# Reading an Interface Through Its Substitutions: A Minibinder on a Dienelactone Hydrolase Domain

## The starting design and how it sits

The target is a dienelactone hydrolase domain-containing protein from Cyanophyceae. The binder is a 65-residue minibinder.

Target sequence: MSQIEIKTTHVRVPNQDLQIEAYLAQPAREGKFAAVIVFQEIFGVNSNIREITELIAQQGYVAIAPAMYQRIAPGFTRDFSPEHLAFSPEAYQLGLQYYQQVKYAEIFSDIQAAIAYLKTLPSANRYLEDKGDDCDRELLVV

Starting design: RFELVRNGGFIVVIDHDAPPELRPVYREQVALARDVRDYLRAQGDPPPPIAVPVSADDADAALAR

Computed backbone of the complex, before any changes:
Amino acid sequence: MSQIEIKTTHVRVPNQDLQIEAYLAQPAREGKFAAVIVFQEIFGVNSNIREITELIAQQGYVAIAPAMYQRIAPGFTRDFSPEHLAFSPEAYQLGLQYYQQVKYAEIFSDIQAAIAYLKTLPSANRYLEDKGDDCDRELLVV
Amino acid sequence: RFELVRNGGFIVVIDHDAPPELRPVYREQVALARDVRDYLRAQGDPPPPIAVPVSADDADAALAR
């Protein structure tokens, strides 16, 4: 399948009193598309996660990457350094520290809020579902 | 570069350039993603797929469930 032109936006997803920062990527053309939730790595919604979100949208999805550290370290991101071919030791230390503070109940609630947010978008397809464990594997991007 | 493979409840994002020290973290992230999927399935509405980064070594485990 050819790649689709996309548009991207930084959005805030409401969850009660919390505003969860998120990166949203979707096809630029009008239409209804299935949705995907993108999990961040330990370094926040950094350039790597934004690239992944865009690749998924280019396959015809509405993709959103919510910041899982919004309750812990809002705005935290660290990028891979192409000049040093590494993340800094500080990035690993902080990323692991914040990841260990993530609470399941809060993540469950925040992901449900992201799904509710997606349902408000005119581009989201009404069939927002996984296909179950019995689906054949499908290669999306090489 | 990234290889993306869909399996029902996941889009497994295989990071072929992943640093080796991230492998244990990726396993923890897959476990969290699986727990979120199972939680969302229990809420009655089918959830959207979850995209989760993995190393190539862990891809089969992520795709199994």
């Amino acid at each position: 399948m050819s790649q689709i032109e996309i548009k991207t936006t930084h959005v805030r997803v409401p969850n009660q009193d919390l505003q969860i920062e998120a990166y949203l990527a979707q096809p630029a053309r009008e239409g209804k598309f299935a949705a995907v939730i993108v999990f961040q790595e330990i370094f926040g919604v950094n350039s790597n996660i934004r690239e992944i979100t865009e690749l998924i949208a280019q396959q015809g999805y509405v993709a959103i990457a919510p910041a899982m550290y919004q309750r812990i370290a809002p705005g935290f991101t660290r990028d891979f350094s192409p000049e040093h071919l590494a993340f800094s030791p500080e990035a690993y230390q902080l990323g692991l520290q914040y990841y260990q503070q993530v609470k399941y109940a809060e993540i469950f609630s925040d992901i449900q809020a992201a799904i509710a947010y997606l349902k408000t978008l005119p581009s989201a397809n009404r069939y927002l579902e996984d296909k179950g464990d019995d689906c054949d594997r499908e290669l999306l991007v090489v | 570069r990234f290889e993306l493979v869909r399996n029902g409840g996941f889009i497994v994002v295989i990071d072929h350039d992943a640093p080796p020290e991230l492998r244990p973290v990726y396993r923890e992230q897959v476990a969290l993603a699986r727990d979120v999927r199972d939680y969302l399935r229990a809420q009655g509405d089918p959830p959207p797929p979850i995209a989760v980064p993995v190393s190539a070594d862990d891809a089969d485990a992520a795709l199994a469930r």

The binder offers three strands and a long first helix. Strand one runs beside the target's 138–141 strand, where binder Leu4 and Arg6 make backbone hydrogen bonds. Strand three pairs with target Ile37 and Phe39. The helix crosses target Phe39, Tyr99, Tyr104 and Phe108, while binder Arg41 and Asp45 form salt bridges at its far end.

Each variant below modifies the best design so far, called the reference. All structures and binding effects here are computed, and only experiments could confirm them.

## Second strand, helix and connecting loop

Consider I11D with P47K. Relative to the reference, predicted affinity for the target is far lower, so the reference stays. Binder Ile11, on strand two, rests against the target's Val36 and Leu140; Asp11 has no lasting contact. In the loop, Pro47 gives up a backbone hydrogen bond with target Asp130, and Lys47 forms a salt bridge with target Asp136 instead. The whole pose shifts. A likely contributor is the charge placed where a greasy side chain had been, though the two substitutions are not separated.

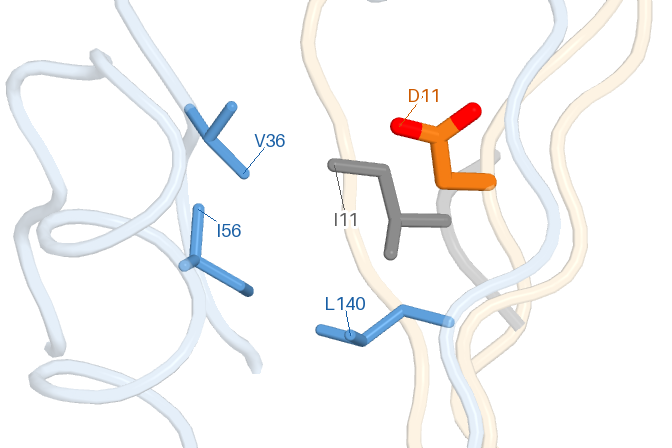
I11D in close-up, with the old side chain in gray, the new one in orange and target residues Val36, Ile56 and Leu140 in blue. Each close-up shows one of several predicted models, with close polar atoms joined by dashes; a bond that most other predictions lack is treated as absent in the text.

The variant carrying N7D, E28Q, R41E and L63A should bind the target much less tightly than the reference, which is kept. In the reference, binder Asn7 and Leu63 touch target Arg137, Glu28 meets Tyr99, and Arg41 pairs with Asp130 and Asp133. The variant's own pose is too uncertain to read. R41E does reverse a charge facing two target acids, a plausible part of the loss.

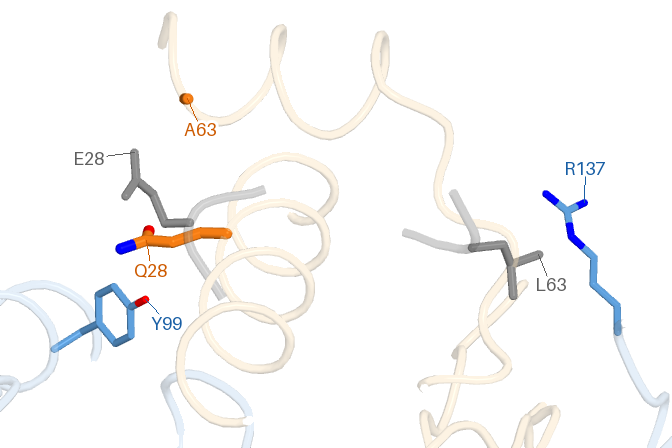
E28Q and L63A, with the variant laid onto the earlier design's pose, near target Tyr99 and Arg137.

For A33I with R37S, both on the helix, the predicted effect on binding is strongly unfavorable, and neither is carried forward. Ile33 still touches target Phe39, as Ala33 does. Arg37 has only a marginal contact with target Asp133, and Ser37 has none. The binder shifts, however, and loses hydrogen bonds from Glu28 to target Tyr99 and from Gln29 to Ile42. The bulkier isoleucine may be what disturbs the helix's seat.

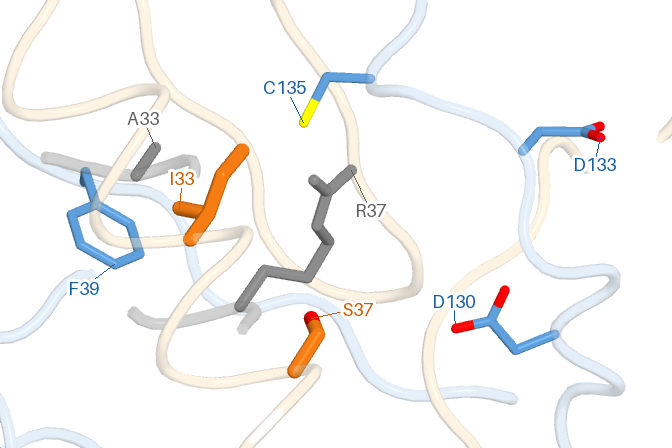
A33I and R37S, shown with target Phe39, Asp130, Asp133 and Cys135.

## The far end of the helix and the proline loop

Consider D45S with I50V. Relative to the reference, predicted affinity is lower, and the reference stands. Loop residue Asp45 forms a salt bridge with target Lys119 that Ser45 cannot replace. On strand three, Val50 keeps the contact Ile50 has with target Phe39. Losing the charge pair is the more visible change, but the variant doesn't isolate it.

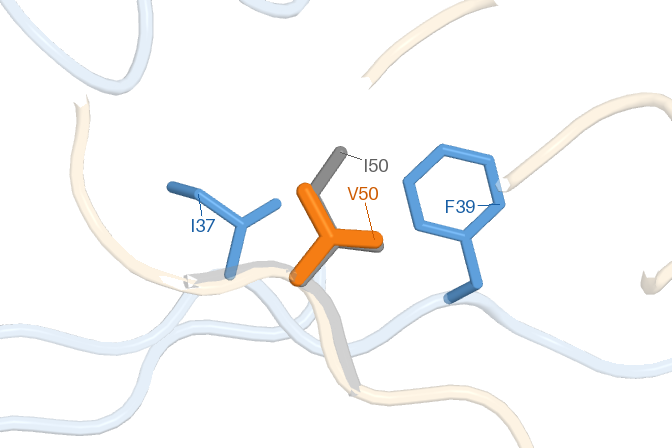
I50V, shown with target Ile37 and Phe39.

The R41Q and P48T variant should bind the target less tightly than the reference, so neither substitution is kept. Thr48 holds the loop's contacts with target Ala35, Ile37 and Ile115 and adds Val36. Gln41, at the end of the helix, loses both salt bridges, to target Asp130 and Asp133. Neutral glutamine cannot offer arginine's charge, which may explain part of the drop. Strand one also loses some of its backbone pairing.

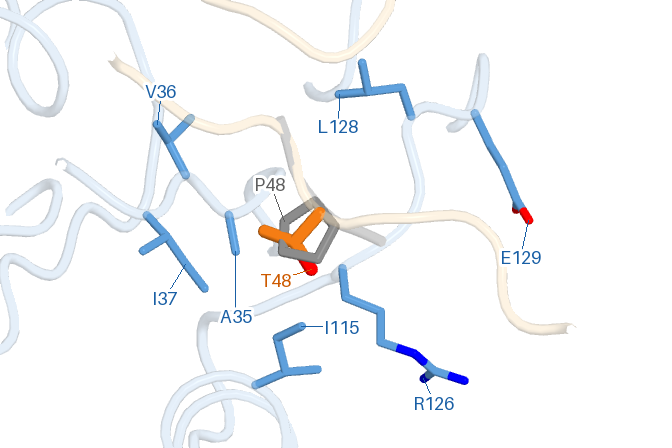
P48T, shown with target Ala35, Val36, Ile37, Ile115, Arg126, Leu128 and Glu129.

## Strand one and the helix face

For L4D with P47K, the predicted effect on binding is strongly unfavorable, and the reference is unchanged. Binder Leu4 sits mid-strand against the target's Leu55, Ile56 and Val141, with backbone hydrogen bonds to Leu140 and Val141. Asp4 loses all of this and lies near target Glu138, a like charge. Lys47 makes only glancing contacts. An acid in a greasy, partly acidic spot is a reasonable suspect, with P47K as a possible accomplice.

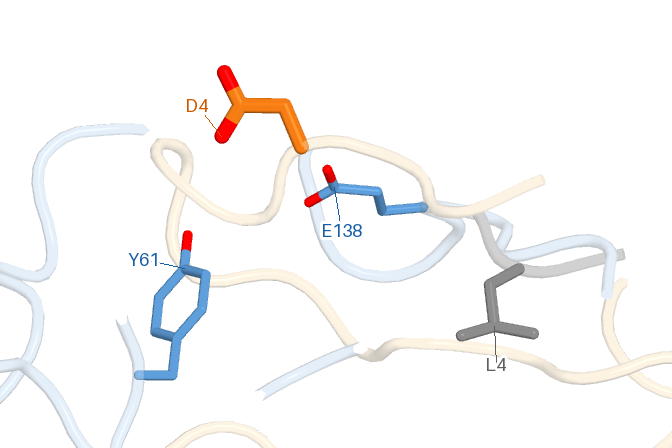
L4D, with the old binder laid onto the new pose, near target Tyr61 and Glu138.

Consider Y39W with L63Y. Relative to the reference, this binder's predicted affinity is lower, and both changes are dropped. Trp39, on the helix, still covers the target's Phe108 and Gln112, just as Tyr39 does. Tyr63, on helix two, loses Leu63's contact with target Arg137. Strand one loosens too, with Phe2 leaving Glu51 and Leu55. These contacts don't show which substitution is responsible.

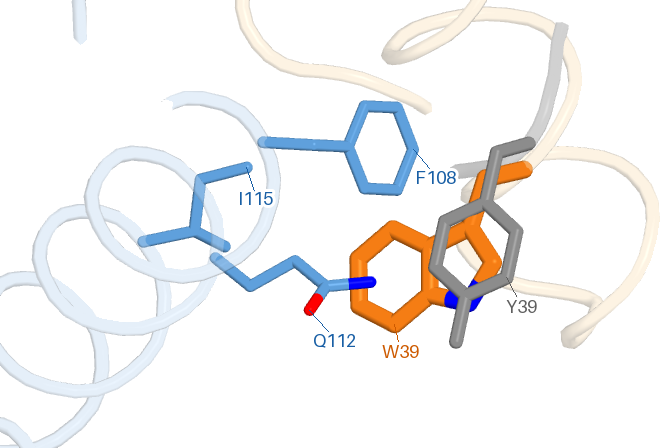
Y39W, with the old binder laid onto the new pose, near target Phe108, Gln112 and Ile115.

The variant with I11A, D35R, P47L and L63A should bind the target far less tightly than the reference, which remains in place. The reference contacts at stake are Ile11 with target Val36 and Leu140, Asp35's hydrogen bond to Tyr104, Pro47's backbone bond to Asp130, and Leu63 against Arg137. The variant's pose is not reliable enough to say what replaces them. Alanine is smaller than isoleucine, so a thinner greasy contact at position 11 is one possibility among four.

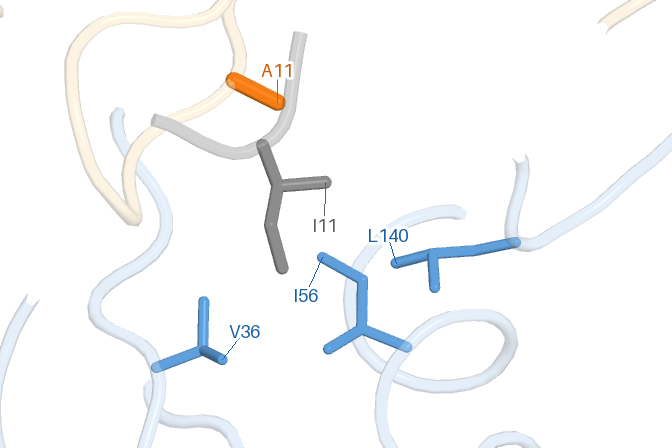
I11A, with the variant laid onto the earlier design's pose, near target Val36, Ile56 and Leu140.

## The paired strands and the helix beside them

For E3V, P49V, I50Y and A51L together, the predicted effect on binding is strongly unfavorable, and none is retained. Three of them fall on strand three. Pro49 and Ala51 lose their backbone hydrogen bonds with the target's Ile37 and Phe39, though Val49 and Leu51 still touch Ile37. Tyr50 leaves Phe39 for Val36 and Tyr61, and Val3 has only a slight hold on strand 138–139. The pose moves, perhaps because the larger side chains at 50 and 51 don't fit the original pairing.

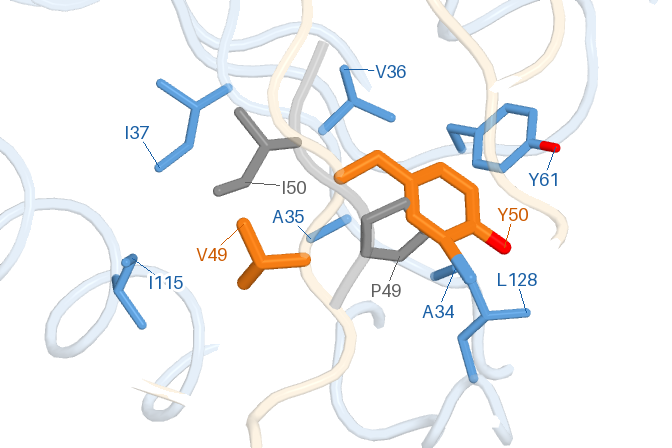
P49V and I50Y, with the old binder laid onto the new pose, near target Ala34, Ala35, Val36, Ile37, Tyr61, Ile115 and Leu128.

Consider E3D, R6I, P19N and A33G. Relative to the reference, predicted affinity is far lower, and the reference holds. There, Arg6 bonds to target Tyr61 and pairs with Glu138 through its backbone, Glu3 touches Leu139, Ala33 touches Phe39, and Pro19 just reaches Tyr92. With no trustworthy pose for the variant, the new contacts can't be described. R6I does remove a side chain able to hydrogen bond with Tyr61, which may matter.

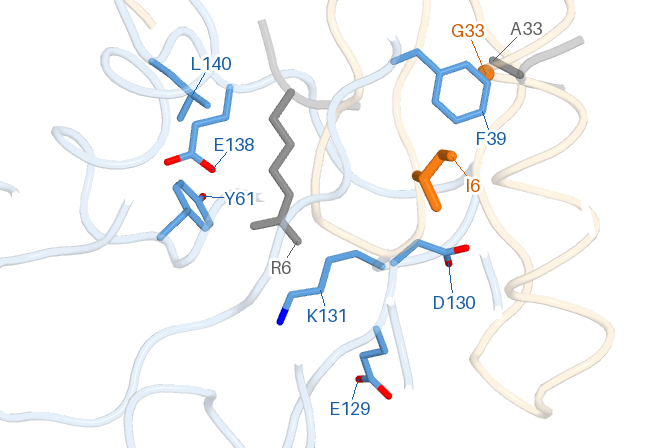
R6I and A33G, with the variant laid onto the earlier design's pose, near target Phe39, Tyr61, Glu129, Asp130, Lys131, Glu138 and Leu140.

The E28R and Y39S variant should bind the target much less tightly than the reference, so both are set aside. Arg28 stays against target Tyr99 but loses the backbone hydrogen bond. Ser39 gives up target Phe108 and keeps only a faint contact with Gln112. Strand one slides, and Phe2 leaves its pocket of Glu51, Ile52 and Leu55. Serine is probably too small to cover Phe108, but E28R may share the blame.

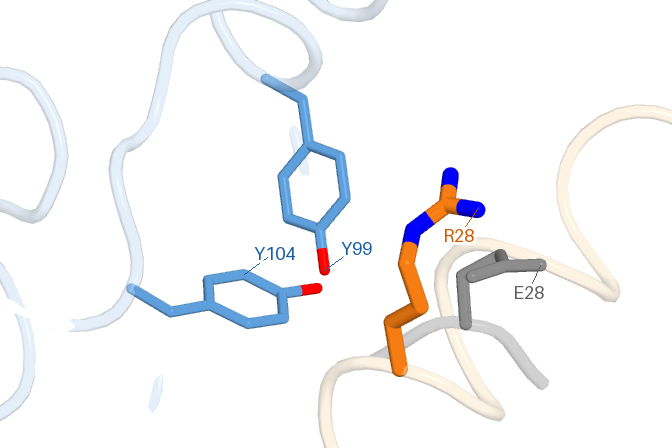
E28R, shown with target Tyr99 and Tyr104.

## Strand one's tip, the helix and strand three

For F2Y with D35R, the predicted effect on binding is favorable, and this variant becomes the new reference with both substitutions. Tyr2, at the tip of strand one, keeps Phe2's contacts with the target's Glu51, Ile52 and Leu55 but loses Asn48. Arg35, on the helix, still lies against target Tyr104 without Asp35's hydrogen bond. Binder Tyr39 gains a hydrogen bond to target Gln112. Those contacts do not fully account for the gain.

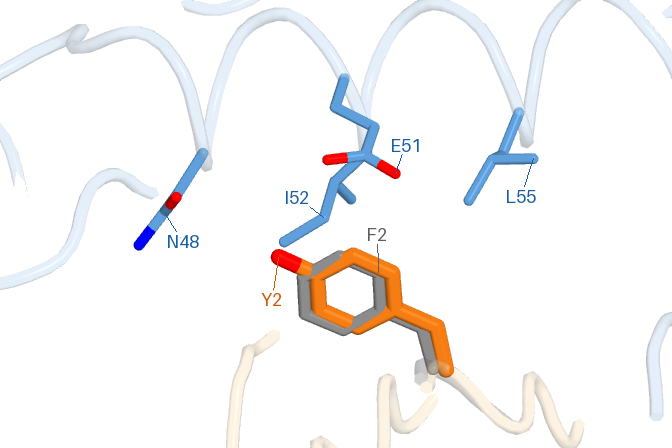
F2Y, shown with target Asn48, Glu51, Ile52 and Leu55.

Consider Y39E with P49L. Relative to the reference, predicted affinity is raised, and both substitutions are carried forward. Glu39 gives up target Gln112 but hydrogen bonds to Tyr104 and still touches Phe108. Leu49 makes backbone hydrogen bonds with target Ala35 and Ile37, where Pro49 has only Ile37, and reaches Val36 and Tyr61. Binder Arg6 also gains a salt bridge with target Glu138. Leucine's added greasy contact plausibly helps, though credit can't be divided between the two.

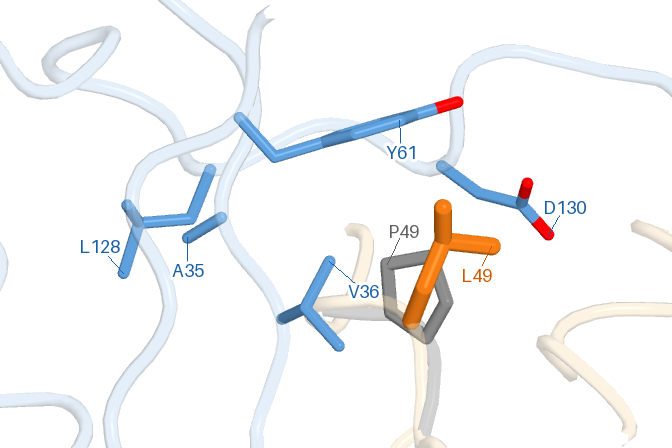
P49L, shown with target Ala35, Val36, Tyr61, Leu128 and Asp130.

The variant with A33V, V36L, E39L and L49V should bind the target far less tightly than the reference, which stays. Val33 and Leu36 keep most of their helix contacts, including target Phe39 and Phe108 respectively. Leu39 loses the hydrogen bond to target Tyr104, and Val49 keeps its backbone pairing but no longer reaches Tyr61. The Arg6 salt bridge goes as well. Shorter valine and nonpolar leucine may each cost something, but the modest contact changes don't explain so large a drop.

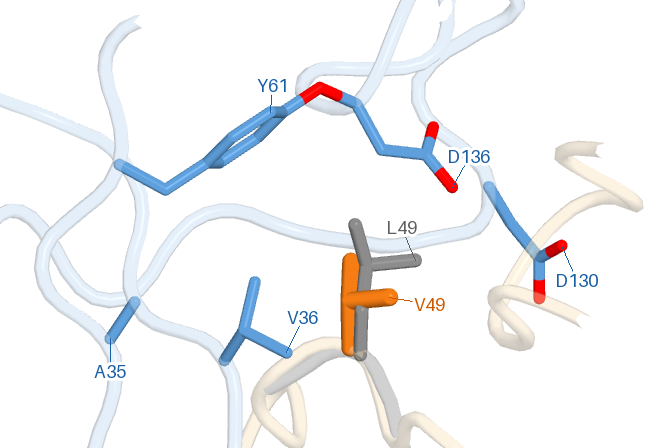
L49V, shown with target Ala35, Val36, Tyr61, Asp130 and Asp136.

For N7S with L49P, the predicted effect on binding is strongly unfavorable, and neither is adopted. Pro49 has no stable contact with the target, losing Leu49's backbone pairing and its hold on Val36 and Tyr61. Ser7, on strand one, loses Asn7's contact with target Arg137. The pose shifts, and Tyr2 moves from Glu51 and Leu55 toward Asn48. Proline lacks a backbone NH, which may weaken the strand pairing here.

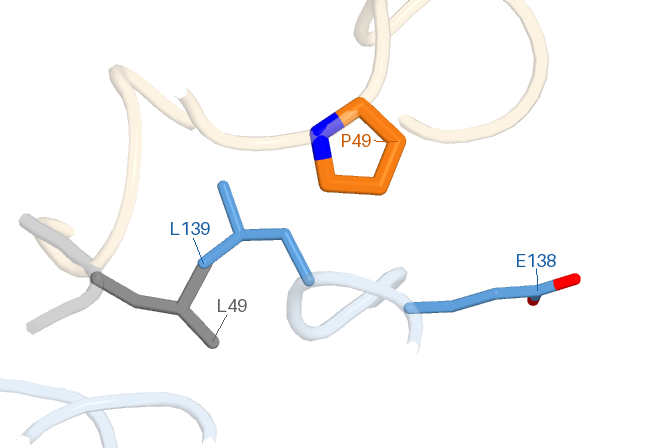
L49P, with the old binder laid onto the new pose, near target Glu138 and Leu139.

## Around Glu41 and Tyr99

Consider N7S, Q29N, P53T and A61D. Relative to the reference, this binder's predicted affinity is raised, and all four substitutions enter the new reference. Ser7 keeps the contact with target Arg137. Asn29, on the helix, retains its hydrogen bonds to Tyr99 and the backbone of Gln40, and adds one from its own backbone to Tyr99. Thr53, on strand three, trades Phe39 and Ile52 for a hydrogen bond to target Glu41, while Tyr26 loses its own bond there. Asp61 touches nothing on the target. Polar threonine plausibly suits the acidic Glu41, but the gain belongs to the group.

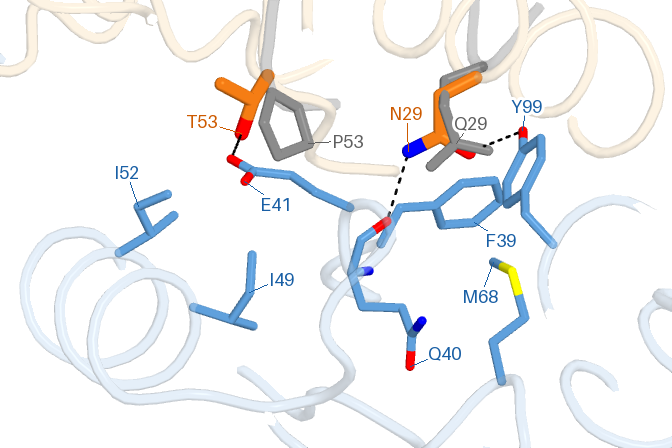
Q29N and P53T, shown with target Phe39, Gln40, Glu41, Ile49, Ile52, Met68 and Tyr99.

## Strand one and the loop again

The R6Y and P46H variant should bind the target less tightly than the reference, so neither is taken up. Arg6 has a salt bridge and backbone pairing with target Glu138 and a hydrogen bond to Tyr61. Tyr6 loses them all and rests on Arg137. His46, in the loop, moves from target Glu129 to Tyr127, and Leu4 lets go of Leu55 and Val141. Losing the positive charge beside Glu138 likely contributes.

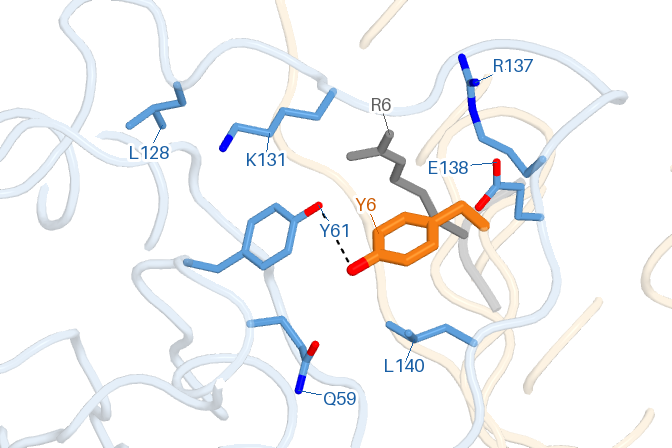
R6Y, shown with target Gln59, Tyr61, Leu128, Lys131, Arg137, Glu138 and Leu140.

## The best design

The best design overall is the last reference, with F2Y, N7S, Q29N, D35R, Y39E, P49L, P53T and A61D. It is predicted to bind far more tightly than the starting design.

Final design: RYELVRSGGFIVVIDHDAPPELRPVYRENVALARRVRDELRAQGDPPPLIAVTVSADDADDALAR

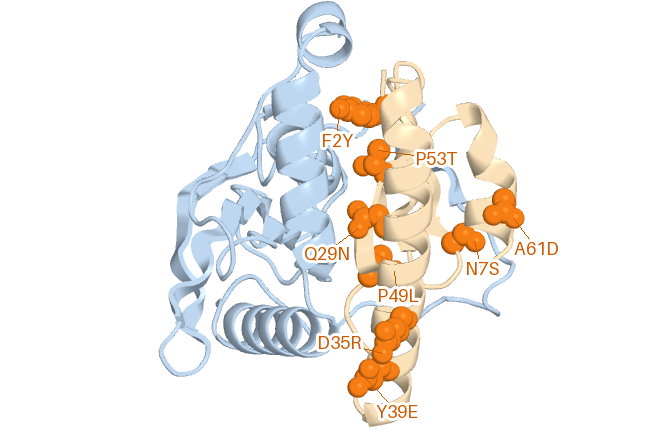
The whole final complex, with the target in pale blue, the binder in pale orange and side chains that differ from the start as orange spheres.

## What this target wants from a binder

The predictions favor a greasy strand one and two. Leu4 meets target Leu55, Ile56 and Val141, and Ile11 meets Val36 and Leu140. Aspartate at either position, or alanine at 11, appears only in much weaker variants, always alongside a change at Pro47, so Pro47 itself also looks worth keeping. At position 2, an aromatic residue seems suitable, with tyrosine part of an improved design.

Positive charge is favored at binder positions 6 and 41, facing target Glu138 and Asp130. Replacing either arginine accompanies a predicted loss each time, though never alone. Asp45, opposite target Lys119, looks worth keeping for the same reason.

On strand three, leucine at 49 is the best-supported choice: valine and proline both fare much worse when they replace it, again in company. Preserving the backbone pairing with target Ala35, Ile37 and Phe39 seems wise, as does a threonine at 53 near Glu41.

Along the helix, the predictions favor small Ala33 beneath target Phe39, since isoleucine, glycine and valine all occur in much weaker variants. Position 39 appears to suit glutamate, which can hydrogen bond to Tyr104 while touching Phe108; tryptophan, serine and leucine all sit in weaker variants. Position 35 is less settled, because arginine appears in both a much weaker variant and an improved one. Asparagine at 29 keeps useful polar contacts with Gln40 and Tyr99.

Things to avoid, then, are acids in the greasy strand contacts, lost arginines opposite the target's acids, and changes that break the strand pairing. Most of these lessons come from combined substitutions, so single changes would be the natural way to test them.